Researcher: The target is a DinB-like domain-containing protein from an Acidobacteriota bacterium, possibly just one domain of it.

Its sequence is: MTEPILERIKNIEEKMVMVAEDFPDDLYALYATYRPKGNEDVRTAAETLLHVAGVNRRMGFNPSTKRQKDALFAAGRVPNSMTIAYVSKQDTVAKVKESFAAVRKAIQDNPDPENPEGWLYVIAHSSEHFGNLVTYYRENGLAPPTSRQ

The starting binder, a nanobody, is: QVQLVESGGSLVQPGGSLRLSCAASGRTSGINTMGWFRQAPGKEREFVAAIFFRSDTINYADSAKGRFTLSRDNTKNTVYLQMNSLKPDDTAVYYCAAVRLTPSRGRNEYTIYWGQGTQVTVSS

In silico complex, binder last:
Amino acid sequence: MTEPILERIKNIEEKMVMVAEDFPDDLYALYATYRPKGNEDVRTAAETLLHVAGVNRRMGFNPSTKRQKDALFAAGRVPNSMTIAYVSKQDTVAKVKESFAAVRKAIQDNPDPENPEGWLYVIAHSSEHFGNLVTYYRENGLAPPTSRQ
Amino acid sequence: QVQLVESGGSLVQPGGSLRLSCAASGRTSGINTMGWFRQAPGKEREFVAAIFFRSDTINYADSAKGRFTLSRDNTKNTVYLQMNSLKPDDTAVYYCAAVRLTPSRGRNEYTIYWGQGTQVTVSS
């Protein structure tokens, strides 16, 4: 039964897309490059969004066995998604949307998986990073999208 | 309103340094971010560096990292951009910007104020 998983994917997708679109174009690069305290060990807002997109690309196929994981890497060496560079608002929004659409398609194409571990990881991972983005908003005195209803 | 007065733009040789200043005056309460943008001929205005007052955080565009340093004098409502290792690609009009952002239940409200710009030219 994958319907509850798909619903949770859609819910976190909405939140991440709202963050990716939140600021107007003329201010976007200013906020997209924000990182707490300038700490280079912490991702910027844009790096966080693009990192989520990269993990979605890698785990959205639900590679729940070692053989599946090995085949994914052997067949084309999926790029390290954590290194997707920020280019623009339009590119960031597109990559976030496309990455979640790919996860939704994978679930729809395999509605009775032996083990949905990859999709559960997508949900947990994206939710952790949404929490990080909420903190970025709050430390600058801003309301995140989910608080603005 | 808020007035932003920039200074320090000049002609400089490649590898040289410049220090830009921006002083804010007028109704400066509520400004929570100040920084620099630049615009080269025929290009869009691009972000360079900004300081977020509430978090005391400074962020740089990739093109500025390692070469430019933003600093603030809180007592004078002034920000500085120290530009080192200048390249011809850094040639642009540099604009100071100040942003007032206030949270609201619907949308964050913002107003951006621009200076008139100061010319930086990096040429032999």
């Amino acid at each position: 039964m994958t319907e509850p998983i798909l619903e949770r994917i859609k819910n976190i997708e909405e939140k991440m897309v709202m963050v990716a679109e939140d600021f107007p174009d003329d201010l976007y690069a200013l906020y997209a490059t924000y990182r707490p305290k300038g700490n280079e060990d912490v991702r910027t807002a844009a790096e966080t969004l693009l990192h989520v997109a990269g993990v979605n690309r890698r785990m959205g196929f639900n590679p729940s066995t070692k053989r599946q994981k090995d085949a994914l890497f052997a067949a084309g060496r999926v790029p390290n998604s954590m290194t997707i560079a920020y280019v623009s608002k339009q590119d960031t929004v597109a990559k976030v949307k496309e990455s979640f659409a790919a996860v939704r398609k994978a679930i729809q194409d395999n509605p009775d998986p032996e083990n949905p571990e990859g999709w559960l990881y997508v949900i947990a991972h994206s939710s952790e990073h949404f929490g990080n983005l909420v903190t970025y908003y709050r430390e600058n005195g801003l309301a995140p999208p989910t608080s603005r209803q | 309103q808020v007035q932003l007065v920039e200074s320090g733009g000049s002609l400089v040789q490649p590898g040289g340094s410049l220090r830009l200043s921006c002083a804010a005056s007028g109704r400066t309460s509520g400004i929570n971010t100040m920084g620099w943008f630049r615009q080269a001929p025929g290009k869009e205005r691009e972000f360079v560096a900004a300081i977020f007052f509430r978090s005391d955080t400074i962020n740089y565009a990739d093109s500025a990292k390692g070469r430019f340093t933003l600093s603030r004098d809180n007592t004078k409502n002034t920000v500085y951009l120290q530009m080192n290792s200048l390249k011809p690609d850094d040639t642009a009009v540099y604009y100071c910007a100040a942003v007032r952002l206030t949270p609201s239940r619907g949308r964050n409200e913002y107003t951006i104020y621009w200076g008139q710009g100061t010319q930086v030219t990096v040429s032999s």

Where is the site?

Modeller: It spans helices and loops in the target's D22 to E40 and Y137 to Q149 stretches. Numbering is sequential along each chain, with no antibody scheme. Every structure and binding outcome here is computed, not measured.

Researcher: The starting binder is our working design. With S104D and N108S in CDR3, how does its binding compare?

Modeller: It is predicted to bind far worse, with no reliable pose. S104 only grazes target R148, but N108 rests against target L142 and hydrogen-bonds to the A143 backbone. Serine may be too short to do that.

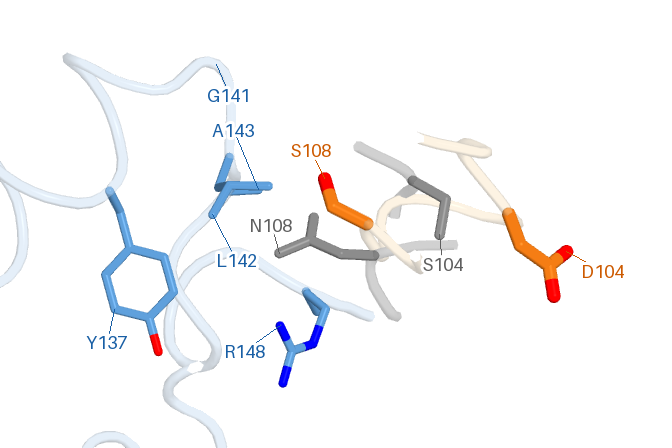
S104D and N108S near target L142, A143 and R148, with old side chains gray, new ones orange and target residues blue. Here and below, any dashes link polar atoms that lie close in one sampled model; the text follows the consensus of the predictions, so the two can differ.

Researcher: Are S55N in CDR2 and Y110D in CDR3 expected to enhance or reduce affinity?

Modeller: They are expected to reduce it greatly, leaving the pose uncertain. S55 hydrogen-bonds to target Y34 and N140, while Y110 lies against target P24 and L27. Aspartate would put a charge on that nonpolar patch, though either substitution could be responsible.

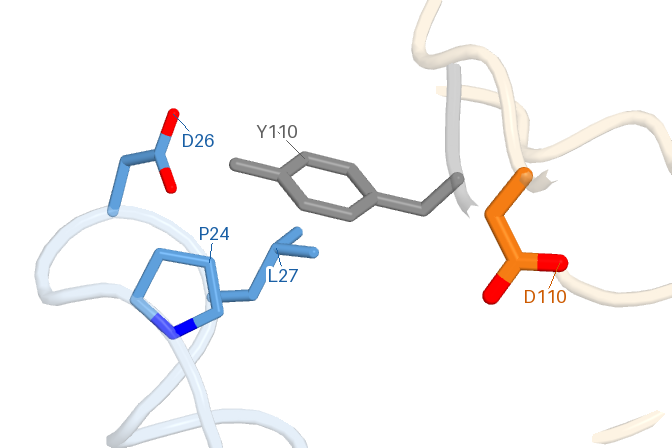
Y110D overlaid on the working design's pose, near target P24, D26 and L27.

Researcher: Would T57G in CDR2 and R107T in CDR3 hurt binding?

Modeller: Yes, they are predicted to hurt badly, and no dependable pose emerges. T57 touches target Y34 and K37 and hydrogen-bonds to the K37 backbone, whereas R107 merely brushes target R148. Glycine removes the side chain and may loosen CDR2.

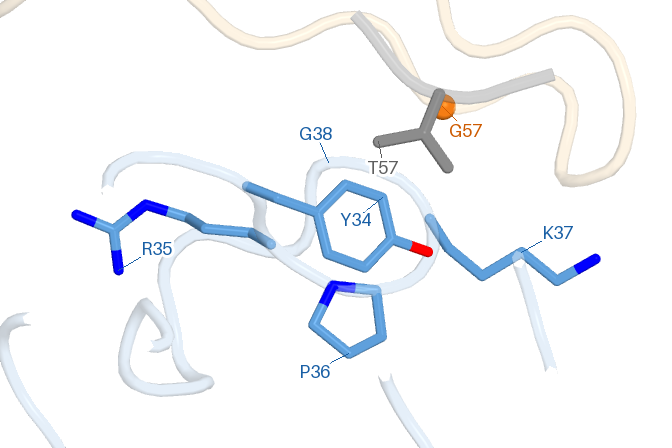
T57G beside target Y34 and K37.

Researcher: What do F52L and T57Y, both in CDR2, do to binding?

Modeller: Predicted binding becomes much weaker, without a trustworthy pose. The F52 ring nestles among target L30, Y31 and Y34. Leucine may fill that space poorly, and tyrosine may be too bulky where T57 meets target Y34 and K37.

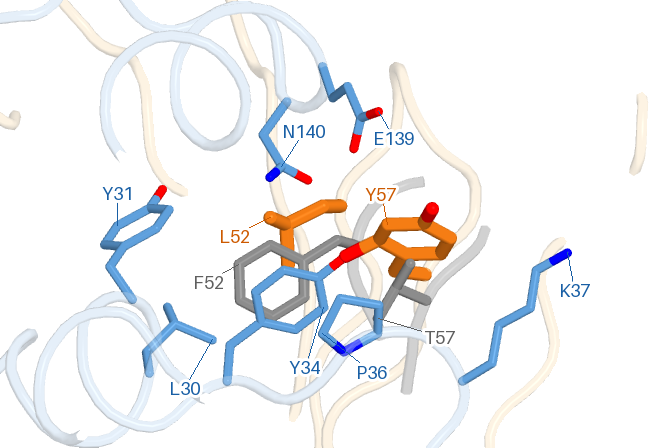
F52L and T57Y near target L30, Y31, Y34 and K37.

Researcher: With T33M in CDR1 and R107E, is binding stronger or weaker?

Modeller: Far weaker in the prediction, which cannot place the binder confidently. Binder T33 helps surround target L30, where methionine could crowd the fit. R107E reverses a charge near target R148, and its share of the loss is unknown.

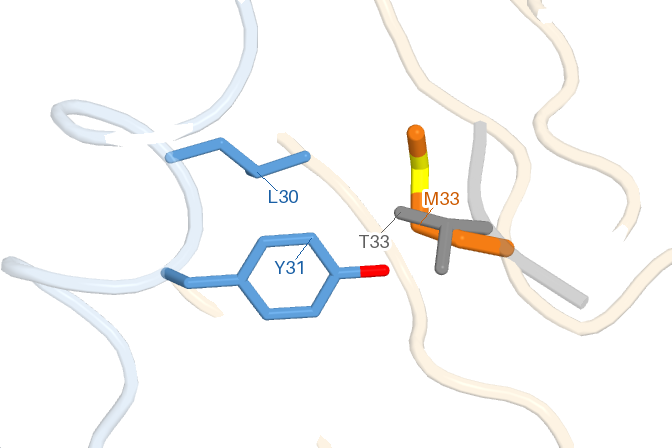
T33M beside target L30 and Y31.

Researcher: How does a design with L101Y and Y110H, both in CDR3, compare with the working design?

Modeller: It is modelled to bind far worse, with an unresolved pose. L101 sits against target Y31 and L142, perhaps too tightly for tyrosine. Histidine offers target P24 and L27 a smaller, more polar ring than Y110 does.

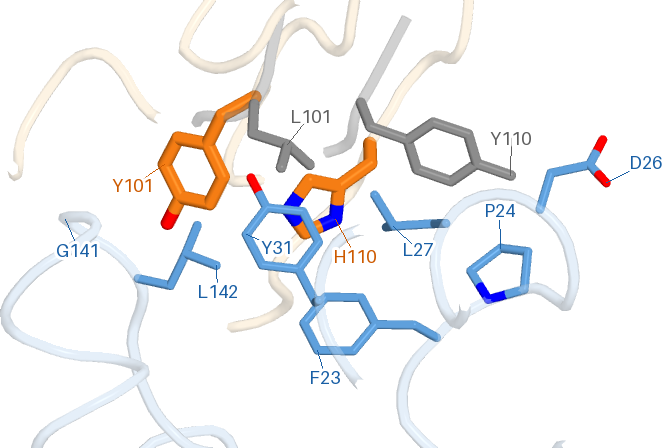
L101Y and Y110H near target P24, L27, Y31 and L142.

Researcher: Should T57I and N59R in CDR2 raise or lower affinity?

Modeller: They are expected to lower it. I57 gives up target Y34 and K37 and only skims N140. R59 still meets target Y34 but loses asparagine's hydrogen bond to the R35 backbone. The pose shifts: binder N108 and Y110 gain hydrogen bonds to target D22, while binder T33 and F37 leave target L30, and S55 loses its bond to target Y34.

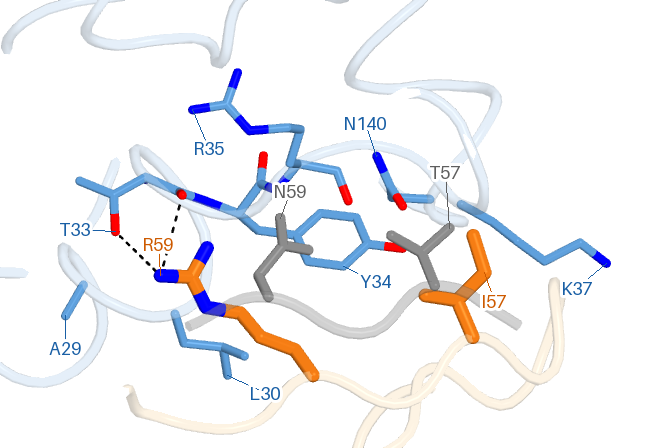
T57I and N59R near target Y34, R35, K37 and N140.

Researcher: Would R107L and Y110F do any harm?

Modeller: Yes, a great deal is predicted, and the pose is unreliable. Phenylalanine keeps the ring facing target P24 and L27, and R107 has little contact to lose, so the contacts do not explain this result.

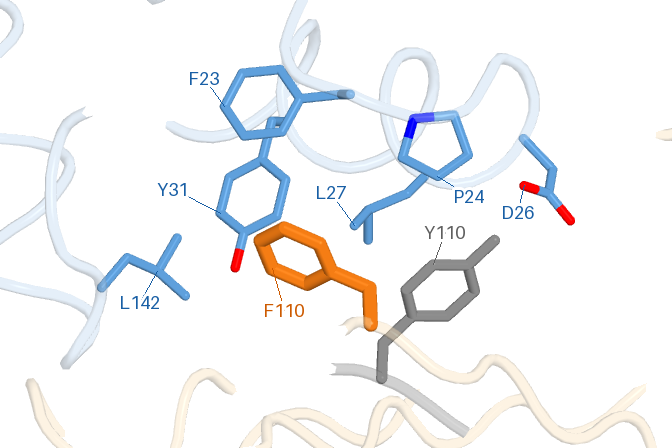
Y110F near target F23, P24, L27 and Y31.

Researcher: What follows from T57F and R107W?

Modeller: Computed binding weakens sharply, with no settled pose. Phenylalanine has no hydroxyl to offer the target's K37 backbone and may crowd Y34. Tryptophan also adds bulk near target R148, so the cause is ambiguous.

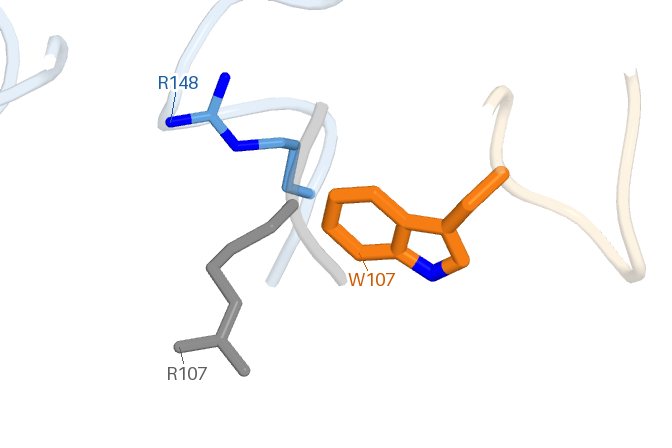
R107W overlaid on the working design's pose, near target R148.

Researcher: Stronger or weaker with N59L and N108D?

Modeller: Much weaker, by prediction, and no pose is convincing. The original asparagines hydrogen-bond to the target backbone, N59 at R35 and N108 at A143. Neither leucine nor charged aspartate has a side-chain donor, which may account for the loss.

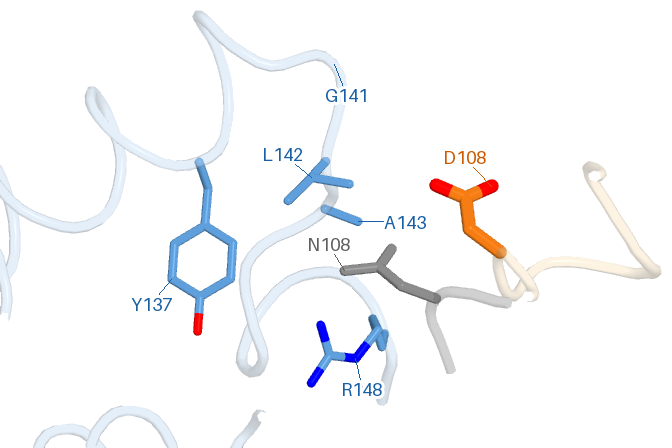
N108D overlaid on the working design's pose, near target L142 and A143.

Researcher: How does the binder fare with R54I in CDR2 and G106R in CDR3?

Modeller: It is predicted to bind better, so this becomes the working design. R54 touches target G141, whereas I54 settles against N140. G106 grazes target R148, and R106 lightly reaches S147 and Q149 too. Binder Y110 also gains contact with target F23. Compact isoleucine may fit that edge better, but neither substitution earns the credit alone.

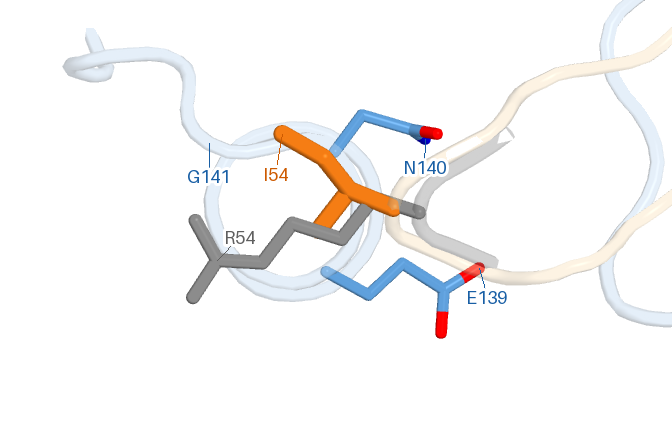
R54I beside target E139, N140 and G141.

Researcher: Are N59Q and R106N likely to enhance affinity or reduce it?

Modeller: They are expected to reduce it. Q59 stays against target Y34, but its hydrogen bond moves from the R35 backbone to that of Y34, suggesting that reach matters. N106 no longer brushes target S147. Binder F37 also loses target L30, T57 its hydrogen bond to target Y34, and N108 its packing against target A143.

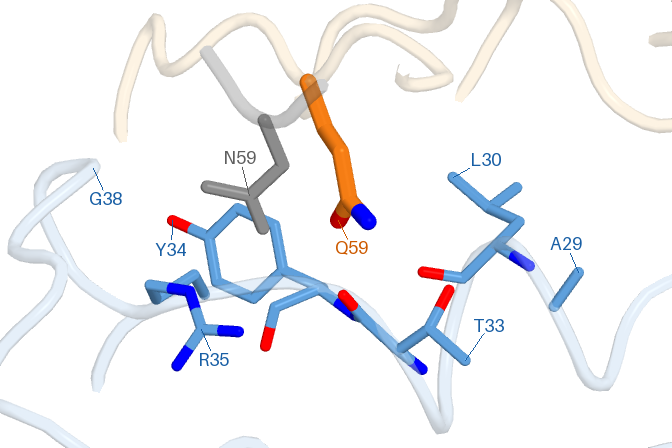
N59Q near target T33, Y34 and R35.

Researcher: Would L101V and P103S in CDR3 hurt?

Modeller: No, they are predicted to help, and both join the working design. V101 keeps leucine's contact with target L142. P103 has no steady partner, while S103 lightly touches target G141, L142 and A143. A smaller side chain and a freer backbone may let the loop settle, though the contacts change little.

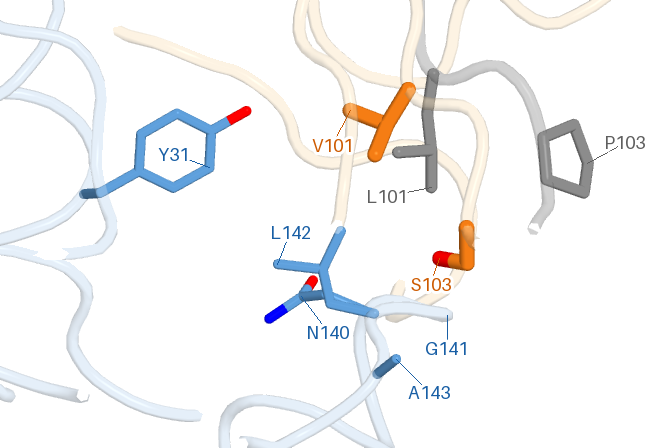
L101V and P103S near target G141, L142 and A143.

Researcher: What effect do T57S and R107S have?

Modeller: Predicted binding is essentially unchanged, so neither is carried forward. S57 retains contact with target Y34 and hydrogen-bonds to it and to the K37 backbone. S107 grazes target R148, as arginine does. A small hydroxyl side chain seems sufficient at 57.

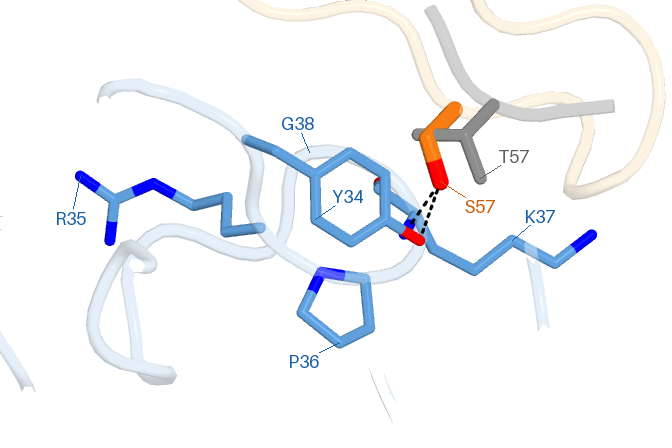
T57S beside target Y34 and K37.

Researcher: Do I54T and N108E make binding stronger or weaker?

Modeller: Far weaker, as modelled, with no credible pose. Threonine offers target N140 less nonpolar surface than isoleucine. Glutamate is longer than N108, charged and without a side-chain donor, so it may disrupt the fit against target L142 and the A143 backbone.

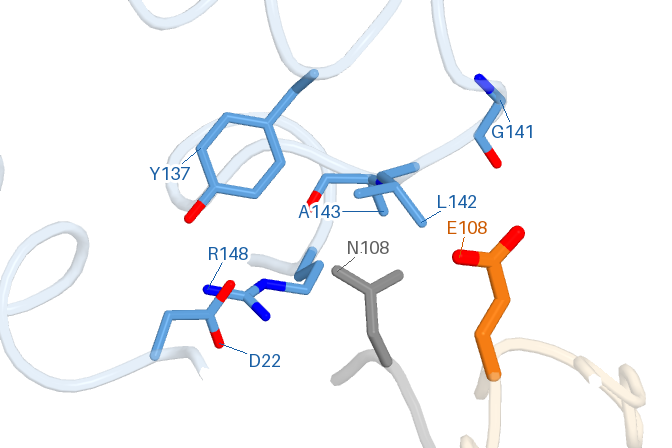
N108E overlaid on the working design's pose, near target L142, A143 and R148.

Researcher: How do N59F and R106Y compare with the working design?

Modeller: They are predicted to bind far worse. F59 spreads over target L30, T33 and Y34 but forfeits the R35 backbone bond, and Y106 leans more firmly on target R148. Binder N108 and Y110 gain bonds to target D22, while binder T33 loses target L30 and S55 its packing against target E139. The new contacts apparently cannot replace the old.

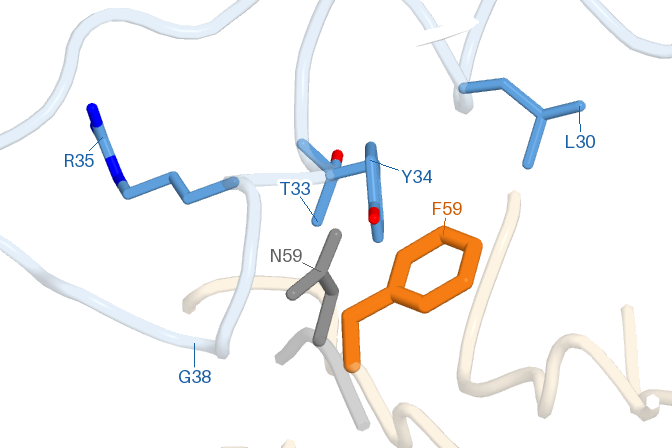
N59F near target L30, T33, Y34 and R35.

Researcher: Are S55N and T57I together expected to enhance or reduce affinity?

Modeller: To reduce it greatly. N55 still hydrogen-bonds to the target's E139 backbone, but loses serine's packing there and its bond to N140. I57 keeps touching target Y34 and K37, yet binder N59 loses its R35 backbone bond and N108 its packing against target A143. The larger side chains may nudge CDR2 out of place.

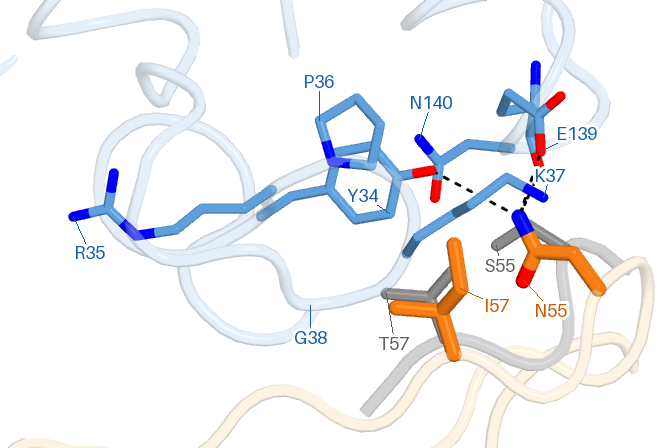
S55N and T57I near target Y34, K37, E139 and N140.

Researcher: Which design is best overall?

Modeller: The one carrying R54I, L101V, P103S and G106R. It is predicted to bind far better than the start, with a confidently modelled interface.

Its sequence is: QVQLVESGGSLVQPGGSLRLSCAASGRTSGINTMGWFRQAPGKEREFVAAIFFISDTINYADSAKGRFTLSRDNTKNTVYLQMNSLKPDDTAVYYCAAVRVTSSRRRNEYTIYWGQGTQVTVSS

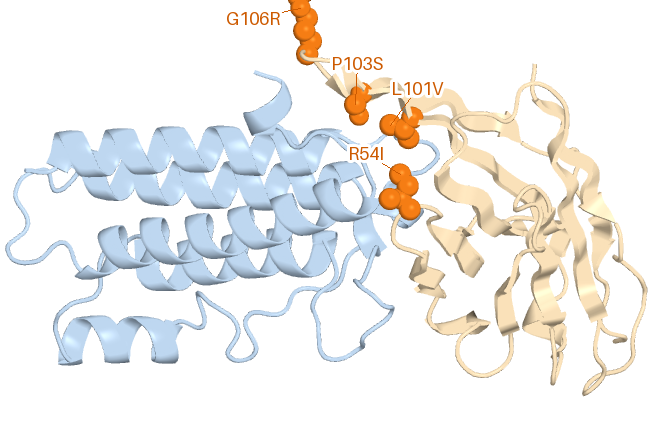
The final complex, with the target pale blue, the binder pale orange and side chains that differ from the start as orange spheres.

Researcher: What does this target want from a binder?

Modeller: The predictions favor a snug, largely nonpolar surface around target L30, supplied by binder T33, F37, F47, A50 and F52, whose ring also meets target Y31, Y34 and N140. In CDR3, they favor Y110 against target F23, P24 and Y31, V99 and I112 against L27, and a compact aliphatic residue at 101 against L142.

Around that core, they favor short polar side chains: S55 at target E139 and N140, threonine or serine at 57 beside Y34, and N59 and N108 bonding to the target backbone at R35 and A143. I54 with R106, and S103 with V101, are favored as pairs, while 107 tolerates serine.

They argue against glycine or bulk at 57, acidic residues at 108, and replacing S55, N59 or Y110, even conservatively. Since every substitution comes paired with another, these preferences for single positions remain inferences.